User: The target is a TerD domain-containing protein.

Target sequence: MSTTLQTGHRINLEKSAPGLKRVRIGLGWKVNAAAGHAFDLDSSVFLCRKDADDHPVMISNAHFVYYNHTTSPDGAVVHSGDNRTGDKDGDDEVITVDLAKVDAAVMEMPIVVTIHEAEARKQNFGSVSGAYVKVYNDDTGETIAEYNLNEDYSDKTALQFGSLYRKDGEWRFQAVGAGFKLNLATFIRKLGGTV

Starting minibinder: GELPLAELTYEEMDELFDKANDEADDAYYAAGKSPEAYKKYEAKMSELSRMYMEWMPPYKARR

Computed backbone of the complex, before any changes:
């Protein structure tokens, strides 16, 4: 039985799905752009510690996962790229997380979707509809939670869909839905990385 | 004086919302996850969502 999340909702995954070992994050959207420039959405997951102000900071420049760097240093987080495995559930992109393998220093993993070269192409999330994130128990196939990003993002070029995070030793998911006017490189710098 | 939600720091909001969500989860589970308990849970989630969106104005940017 899945929980439909609202913006900001934080759910304890271990209480919702006792015995959870592997999380699958399914991301989906529809692009309604006119012909012309390609409209390229890319998802990224950042593996972060918390600084003194409780802000997420990437463990290192190698601690983010996307189509061109598909596995985290600890082996825990795997990005499918254009993986057709998500076809069974209809998801556009899929990320899996083996919770036991996640490095102990990692406290939060923001899940972010950016538009490739959005500024140069004059593109934004106003041309995207039906954006969602679903959290599955990967071992059983059950959907634990789902979040639909229904807000108006027509002036934004990056969206944080949610975060996986842990507190008091228990894994949780937050439905975030935060929009930004920035690109992937700038988001990396926001999280303490260099490009 | 009184502080608007929008003036909370990231750390303050994070603590507030983790605590509030944990309390709602705990109440839901303690009630056996019944359909009646789920309705109360959803109502609390809606309240927390409204507060979160007020704190993160415009929930499209971070401070």
């Amino acid at each position: 039985m899945s929980t439909t999340l609202q913006t900001g909702h934080r759910i304890n995954l271990e209480k919702s799905a006792p015995g959870l070992k592997r999380v699958r994050i399914g991301l989906g959207w529809k692009v309604n752009a006119a012909a012309g420039h390609a409209f390229d959405l890319d998802s990224s997951v950042f593996l972060c510690r918390k600084d003194a102000d409780d802000h997420p900071v990437m463990i290192s420049n190698a601690h983010f996962v996307y189509y061109n760097h598909t596995t985290s240093p600890d082996g825990a987080v795997v990005h499918s790229g254009d993986n057709r495995t998500g076809d069974k559930d209809g998801d556009d992109e899929v990320i899996t997380v083996d919770l036991a393998k996640v490095d102990a220093a990692v406290m939060e993993m923001p899940i972010v979707v950016t538009i490739h070269e959005a500024e140069a192409r004059k593109q934004n999330f106003g041309s995207v509809s039906g954006a969602y994130v679903k959290v599955y128990n990967d071992d059983t196939g059950e959907t634990i939670a789902e979040y639909n990003l229904n807000e108006d993002y027509s002036d934004k070029t990056a969206l944080q869909f949610g975060s996986l995070y842990r507190k008091d030793g228990e894994w949780r998911f937050q439905a975030v839905g935060a929009g930004f006017k920035l690109n992937l490189a700038t988001f990396i710098r926001k999280l303490g990385g260099t490009v | 004086g009184e502080l608007p939600l929008a003036e909370l720091t990231y750390e303050e909001m994070d603590e507030l919302f983790d605590k509030a969500n944990d309390e709602a989860d705990d109440a839901y589970y303690a009630a056996g996850k019944s359909p009646e308990a789920y309705k109360k849970y959803e109502a609390k989630m809606s309240e927390l969502s409204r507060m979160y969106m007020e704190w993160m104005p415009p929930y499209k940017a971070r401070r």

Advisor: The structures and binding changes here are all computed predictions, not measurements.

User: Can you tell me whether D18Y with A61K improves the binder's affinity?

Advisor: No, predicted affinity drops, so the starting design remains the parent. In helix 1, binder D18 forms salt bridges with target R10 and K167 and a hydrogen bond to target Y165, while binder A61 sits in a loop with no stable contact. The variant cannot be placed reliably on the target. Losing an acid between two basic side chains is the likelier cause, though the substitutions are not tested separately.

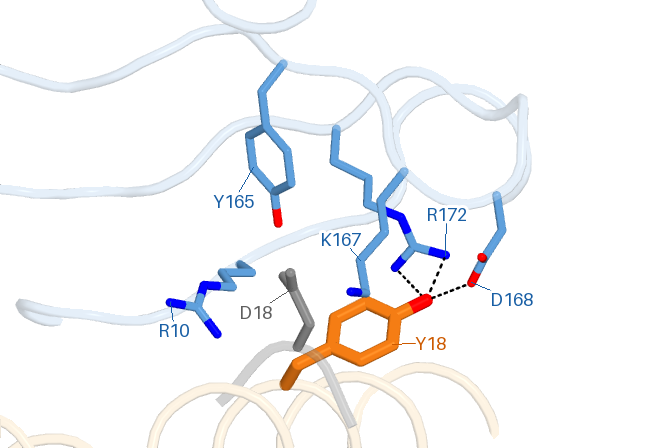
D18Y is shown near target R10, Y165, K167 and R172, with the old side chain gray, the new one orange and target residues blue. Only one of the repeated predictions is pictured each time, with dashes for its possible hydrogen bonds; the text goes by what most predictions agree on, which may be fewer bonds.

User: Would the E11K variant be preferred over the parent?

Advisor: Yes, it is predicted to bind better and becomes the parent. Both side chains, on helix 1, rest against target D54, and lysine probably suits that acidic neighbor better, although no salt bridge appears. The gain comes despite binder E15 losing its salt bridge to target K167 and binder M56 losing contact with target A178.

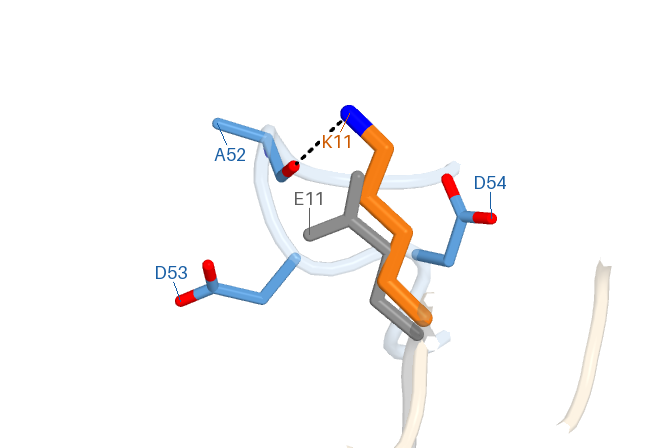
E11K is shown with target A52, D53 and D54.

User: Does Y10A enhance binding?

Advisor: No, predicted binding is about the same, so the parent stays. Binder Y10 in helix 1 lies against target D54 and H55, whereas alanine only grazes that patch. The ring's packing apparently adds little.

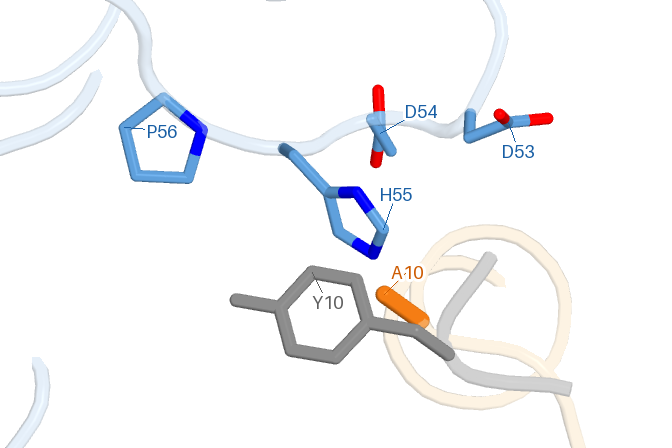
Y10A is shown with target D53, D54, H55 and P56.

User: I'm thinking about M53K. Worth it?

Advisor: Probably, yes. A gain is predicted, and this variant becomes the parent. Lysine keeps methionine's packing from helix 2 against target T7 and adds a salt bridge to target E151. Its long carbon chain seems to stand in for methionine while its charged tip reaches the acid.

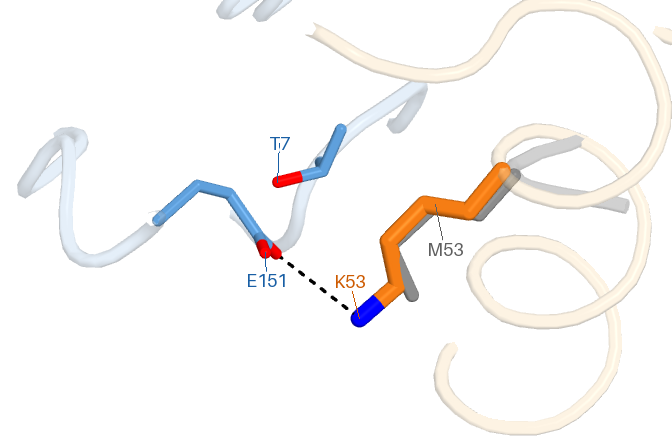
M53K is shown with target T7 and E151.

User: Real talk, is D14R bad news for binding?

Advisor: Yes, predicted binding suffers, and the parent is kept. Binder D14 in helix 1 makes salt bridges with target R10 and K50, plus a backbone hydrogen bond to that arginine. The substitution loses these and puts positive charge near target K50. The binder shifts, and its F17 leaves target R10. A new salt bridge to target E108 apparently cannot compensate.

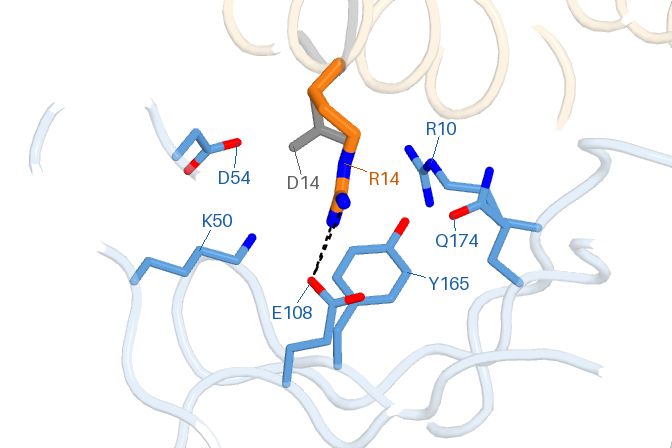
D14R is shown with target R10, K50, D54 and E108.

User: Is binding gained or reduced with F17L plus M45I?

Advisor: Gained, in the prediction, and both carry forward. In helix 1, binder L17 contacts target R10 as phenylalanine does. In helix 2, binder I45 keeps methionine's contact with target H9 and also reaches target Q6. Binder K11 gains a hydrogen bond to the backbone of target A52 and contact with target D53. The helices may seat more snugly, but neither substitution can be credited alone.

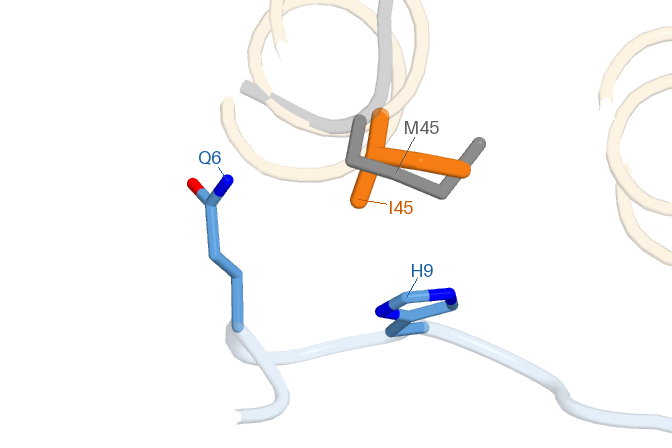
M45I is shown with target Q6 and H9.

User: Could you tell me whether K53G improves affinity?

Advisor: No, predicted affinity drops sharply, so binder K53 stays. Glycine has no side chain to meet target T7 or E151, and no dependable bound arrangement emerges. Methionine manages without the salt bridge, so lost packing and glycine's tendency to destabilize helices probably contribute.

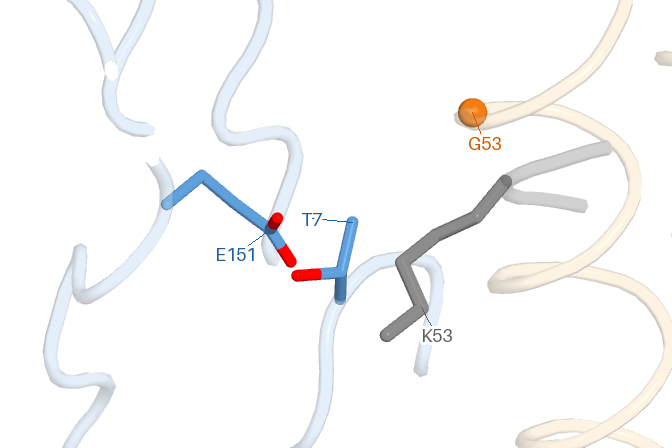
K53G is shown with target T7 and E151.

User: Would S46A be preferred over the parent?

Advisor: No, neither is predicted to bind better, and the parent stands. Binder S46 in helix 2 hydrogen bonds to target Q6, which alanine scarcely reaches. That bond seems to be worth little, perhaps because water can replace it.

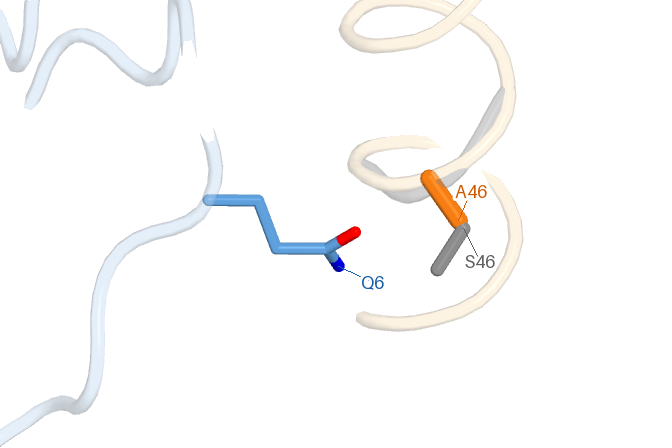
S46A is shown with target Q6.

User: Does L17F with N21R enhance binding?

Advisor: No, it greatly reduces predicted binding, and neither substitution is kept. In the parent's helix 1, L17 and N21 both lie against target R10, and the asparagine hydrogen bonds to its backbone. The variant has no trustworthy placement. Earlier parents accommodate phenylalanine, so suspicion falls on N21R, which would set one arginine against another, though its effect is not isolated.

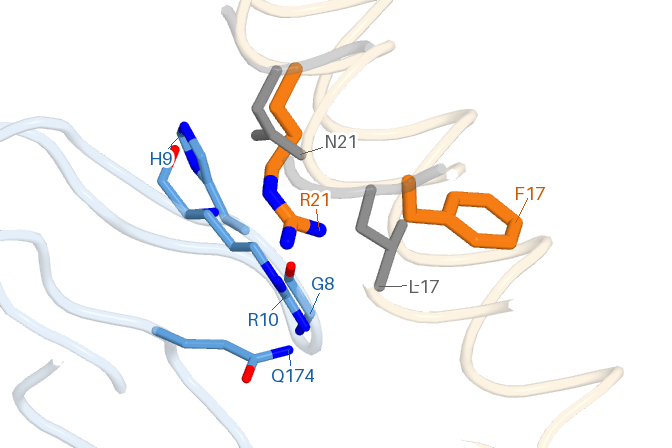
N21R and L17F are shown with target G8, H9, R10 and Q174, with the variant overlaid on the parent's pose.

User: What about K60R? Worth it?

Advisor: Not for binding, as no real change is expected. Neither lysine nor arginine at this binder loop position makes a lasting contact with the target. The parent stays.

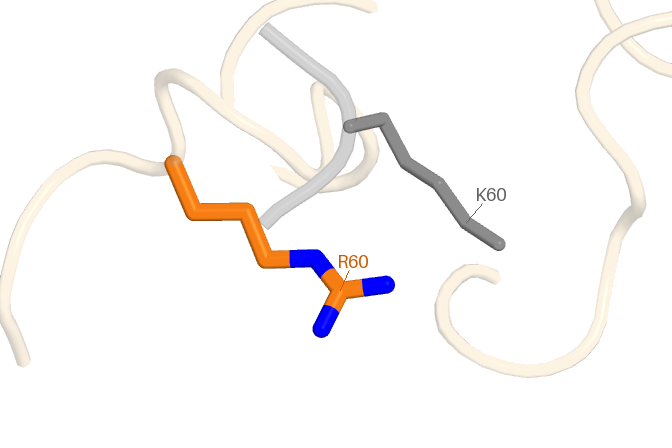
K60R is shown with the parent overlaid on the variant's pose and no target residue near enough to draw.

User: Is D25E bad news for binding?

Advisor: No, good news: predicted binding rises, making this the new parent. Binder D25 in helix 1 only brushes target N12, while glutamate hydrogen bonds to that residue's backbone. The charge is the same, so the extra reach is the likely benefit.

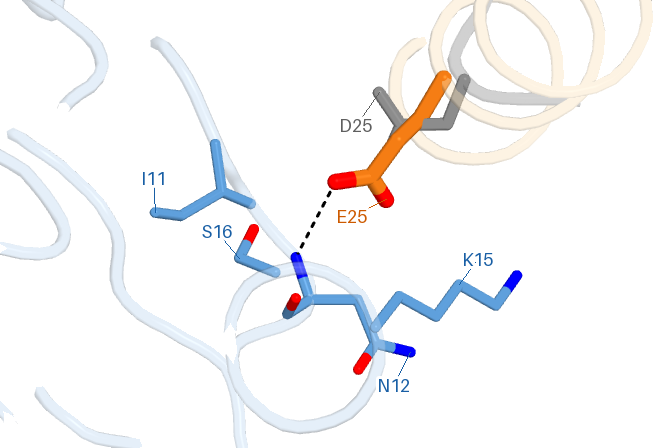
D25E is shown with target I11, N12, K15 and S16.

User: On this parent, is binding gained or reduced with S46A?

Advisor: Neither, it is again predicted to be about unchanged, and serine stays. The hydrogen bond to target Q6 gives way to a faint contact, and binder R62 now sits near the similarly charged target K190, with no evident net cost.

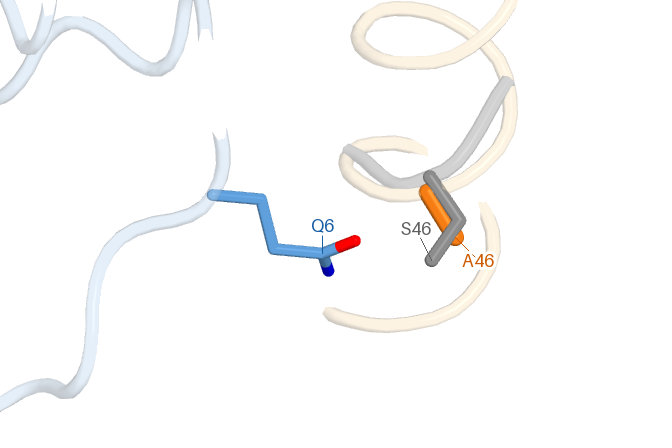
S46A is shown beside target Q6.

User: I'd like to know whether L17M with E25Q improves affinity.

Advisor: No, predicted affinity holds steady, and the parent is retained. Binder M17 meets target R10 as leucine does. Binder Q25 keeps the bond to the backbone of target N12, packs against that residue and adds a hydrogen bond to target S16. This fits length mattering more than charge, although the two substitutions could offset each other.

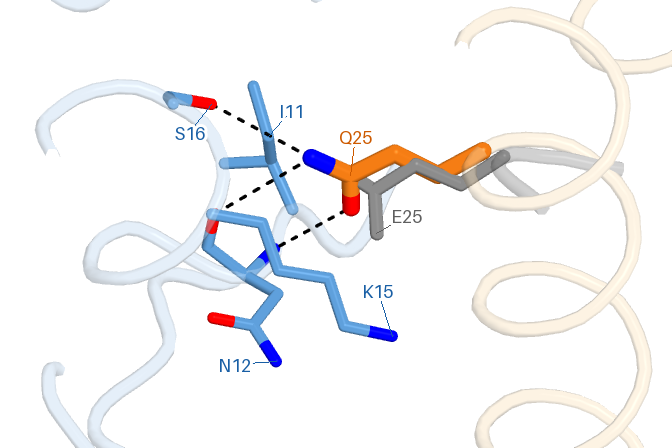
E25Q is shown with target I11, N12, K15 and S16.

User: Would T9S with D14N be preferred over the parent?

Advisor: No, the two designs are predicted to bind about equally, so the parent stays. Binder loop position 9 has no persistent contact either way. Binder N14 gives up the salt bridges but keeps the backbone hydrogen bond to target R10, and adds hydrogen bonds to target R10 and D54. Neither binder position 14 nor E15 now puts negative charge near target D54, which may balance the loss.

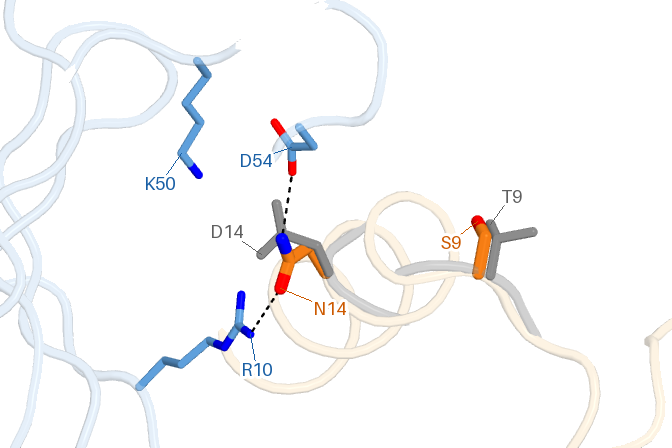
D14N and T9S are shown with target R10, K50 and D54.

User: Does S49H enhance binding?

Advisor: No, predicted binding falls steeply, and serine is kept. Binder S49 in helix 2 hydrogen bonds to the backbone of target T7. Histidine keeps that bond and presses against target Q6 and T7, while binder I45 loses target Q6 and binder E25 gains contact with target I11. Crowding is possible, but these contacts do not explain so large a drop.

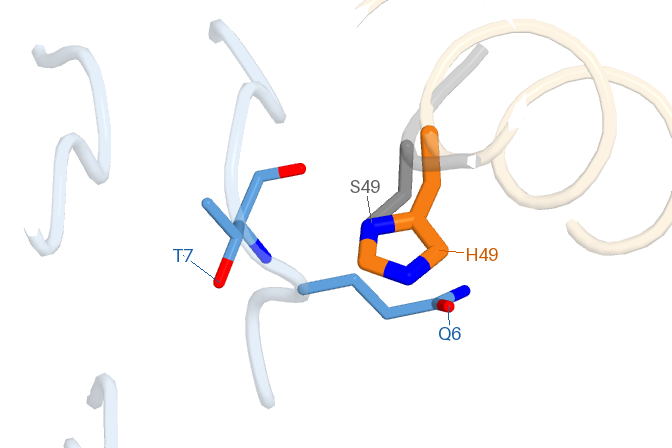
S49H is shown with target Q6 and T7.

User: Which design comes out best overall?

Advisor: The one carrying E11K, F17L, D25E, M45I and M53K, which is predicted to bind far better than the start, with a confidently modelled interface.

Its sequence: GELPLAELTYKEMDELLDKANDEAEDAYYAAGKSPEAYKKYEAKISELSRMYKEWMPPYKARR

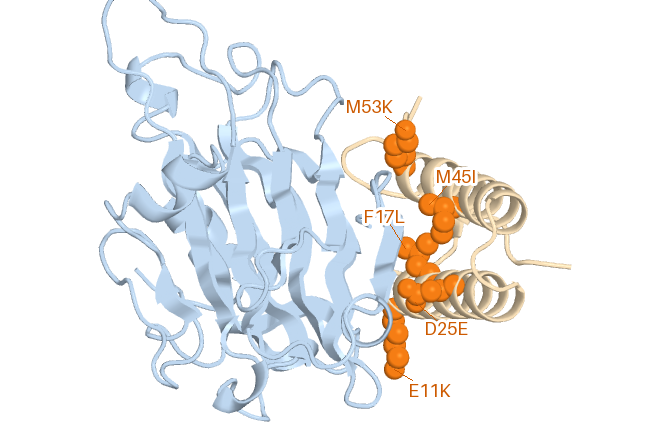
The final complex is shown with the target pale blue, the binder pale orange and side chains that differ from the start as orange spheres.

User: What does this target want from a binder?

Advisor: The predictions favor a helix 1 built around target R10. On the binder, that means aspartate or asparagine at 14, a hydrophobic residue such as leucine or methionine at 17, and probably D18 and N21, each changed only alongside another substitution. They also favor lysine at binder position 11, beside target D53 and D54, and a polar side chain at 25 long enough to reach the backbone of target N12.

Along the binder's helix 2, they favor a small serine at 49 and a lysine at 53 that spans target T7 and E151, with I45 favored together with L17. Binder D22, D26, Y29, Y41, Y52 and M56 also make contacts but are untested, while binder positions 9, 10, 46 and 60 tolerate the substitutions tried.

The predictions argue against arginine at binder position 14 and probably 21, glycine at 53, histidine at 49, and probably trading the acid at 18 for an aromatic ring.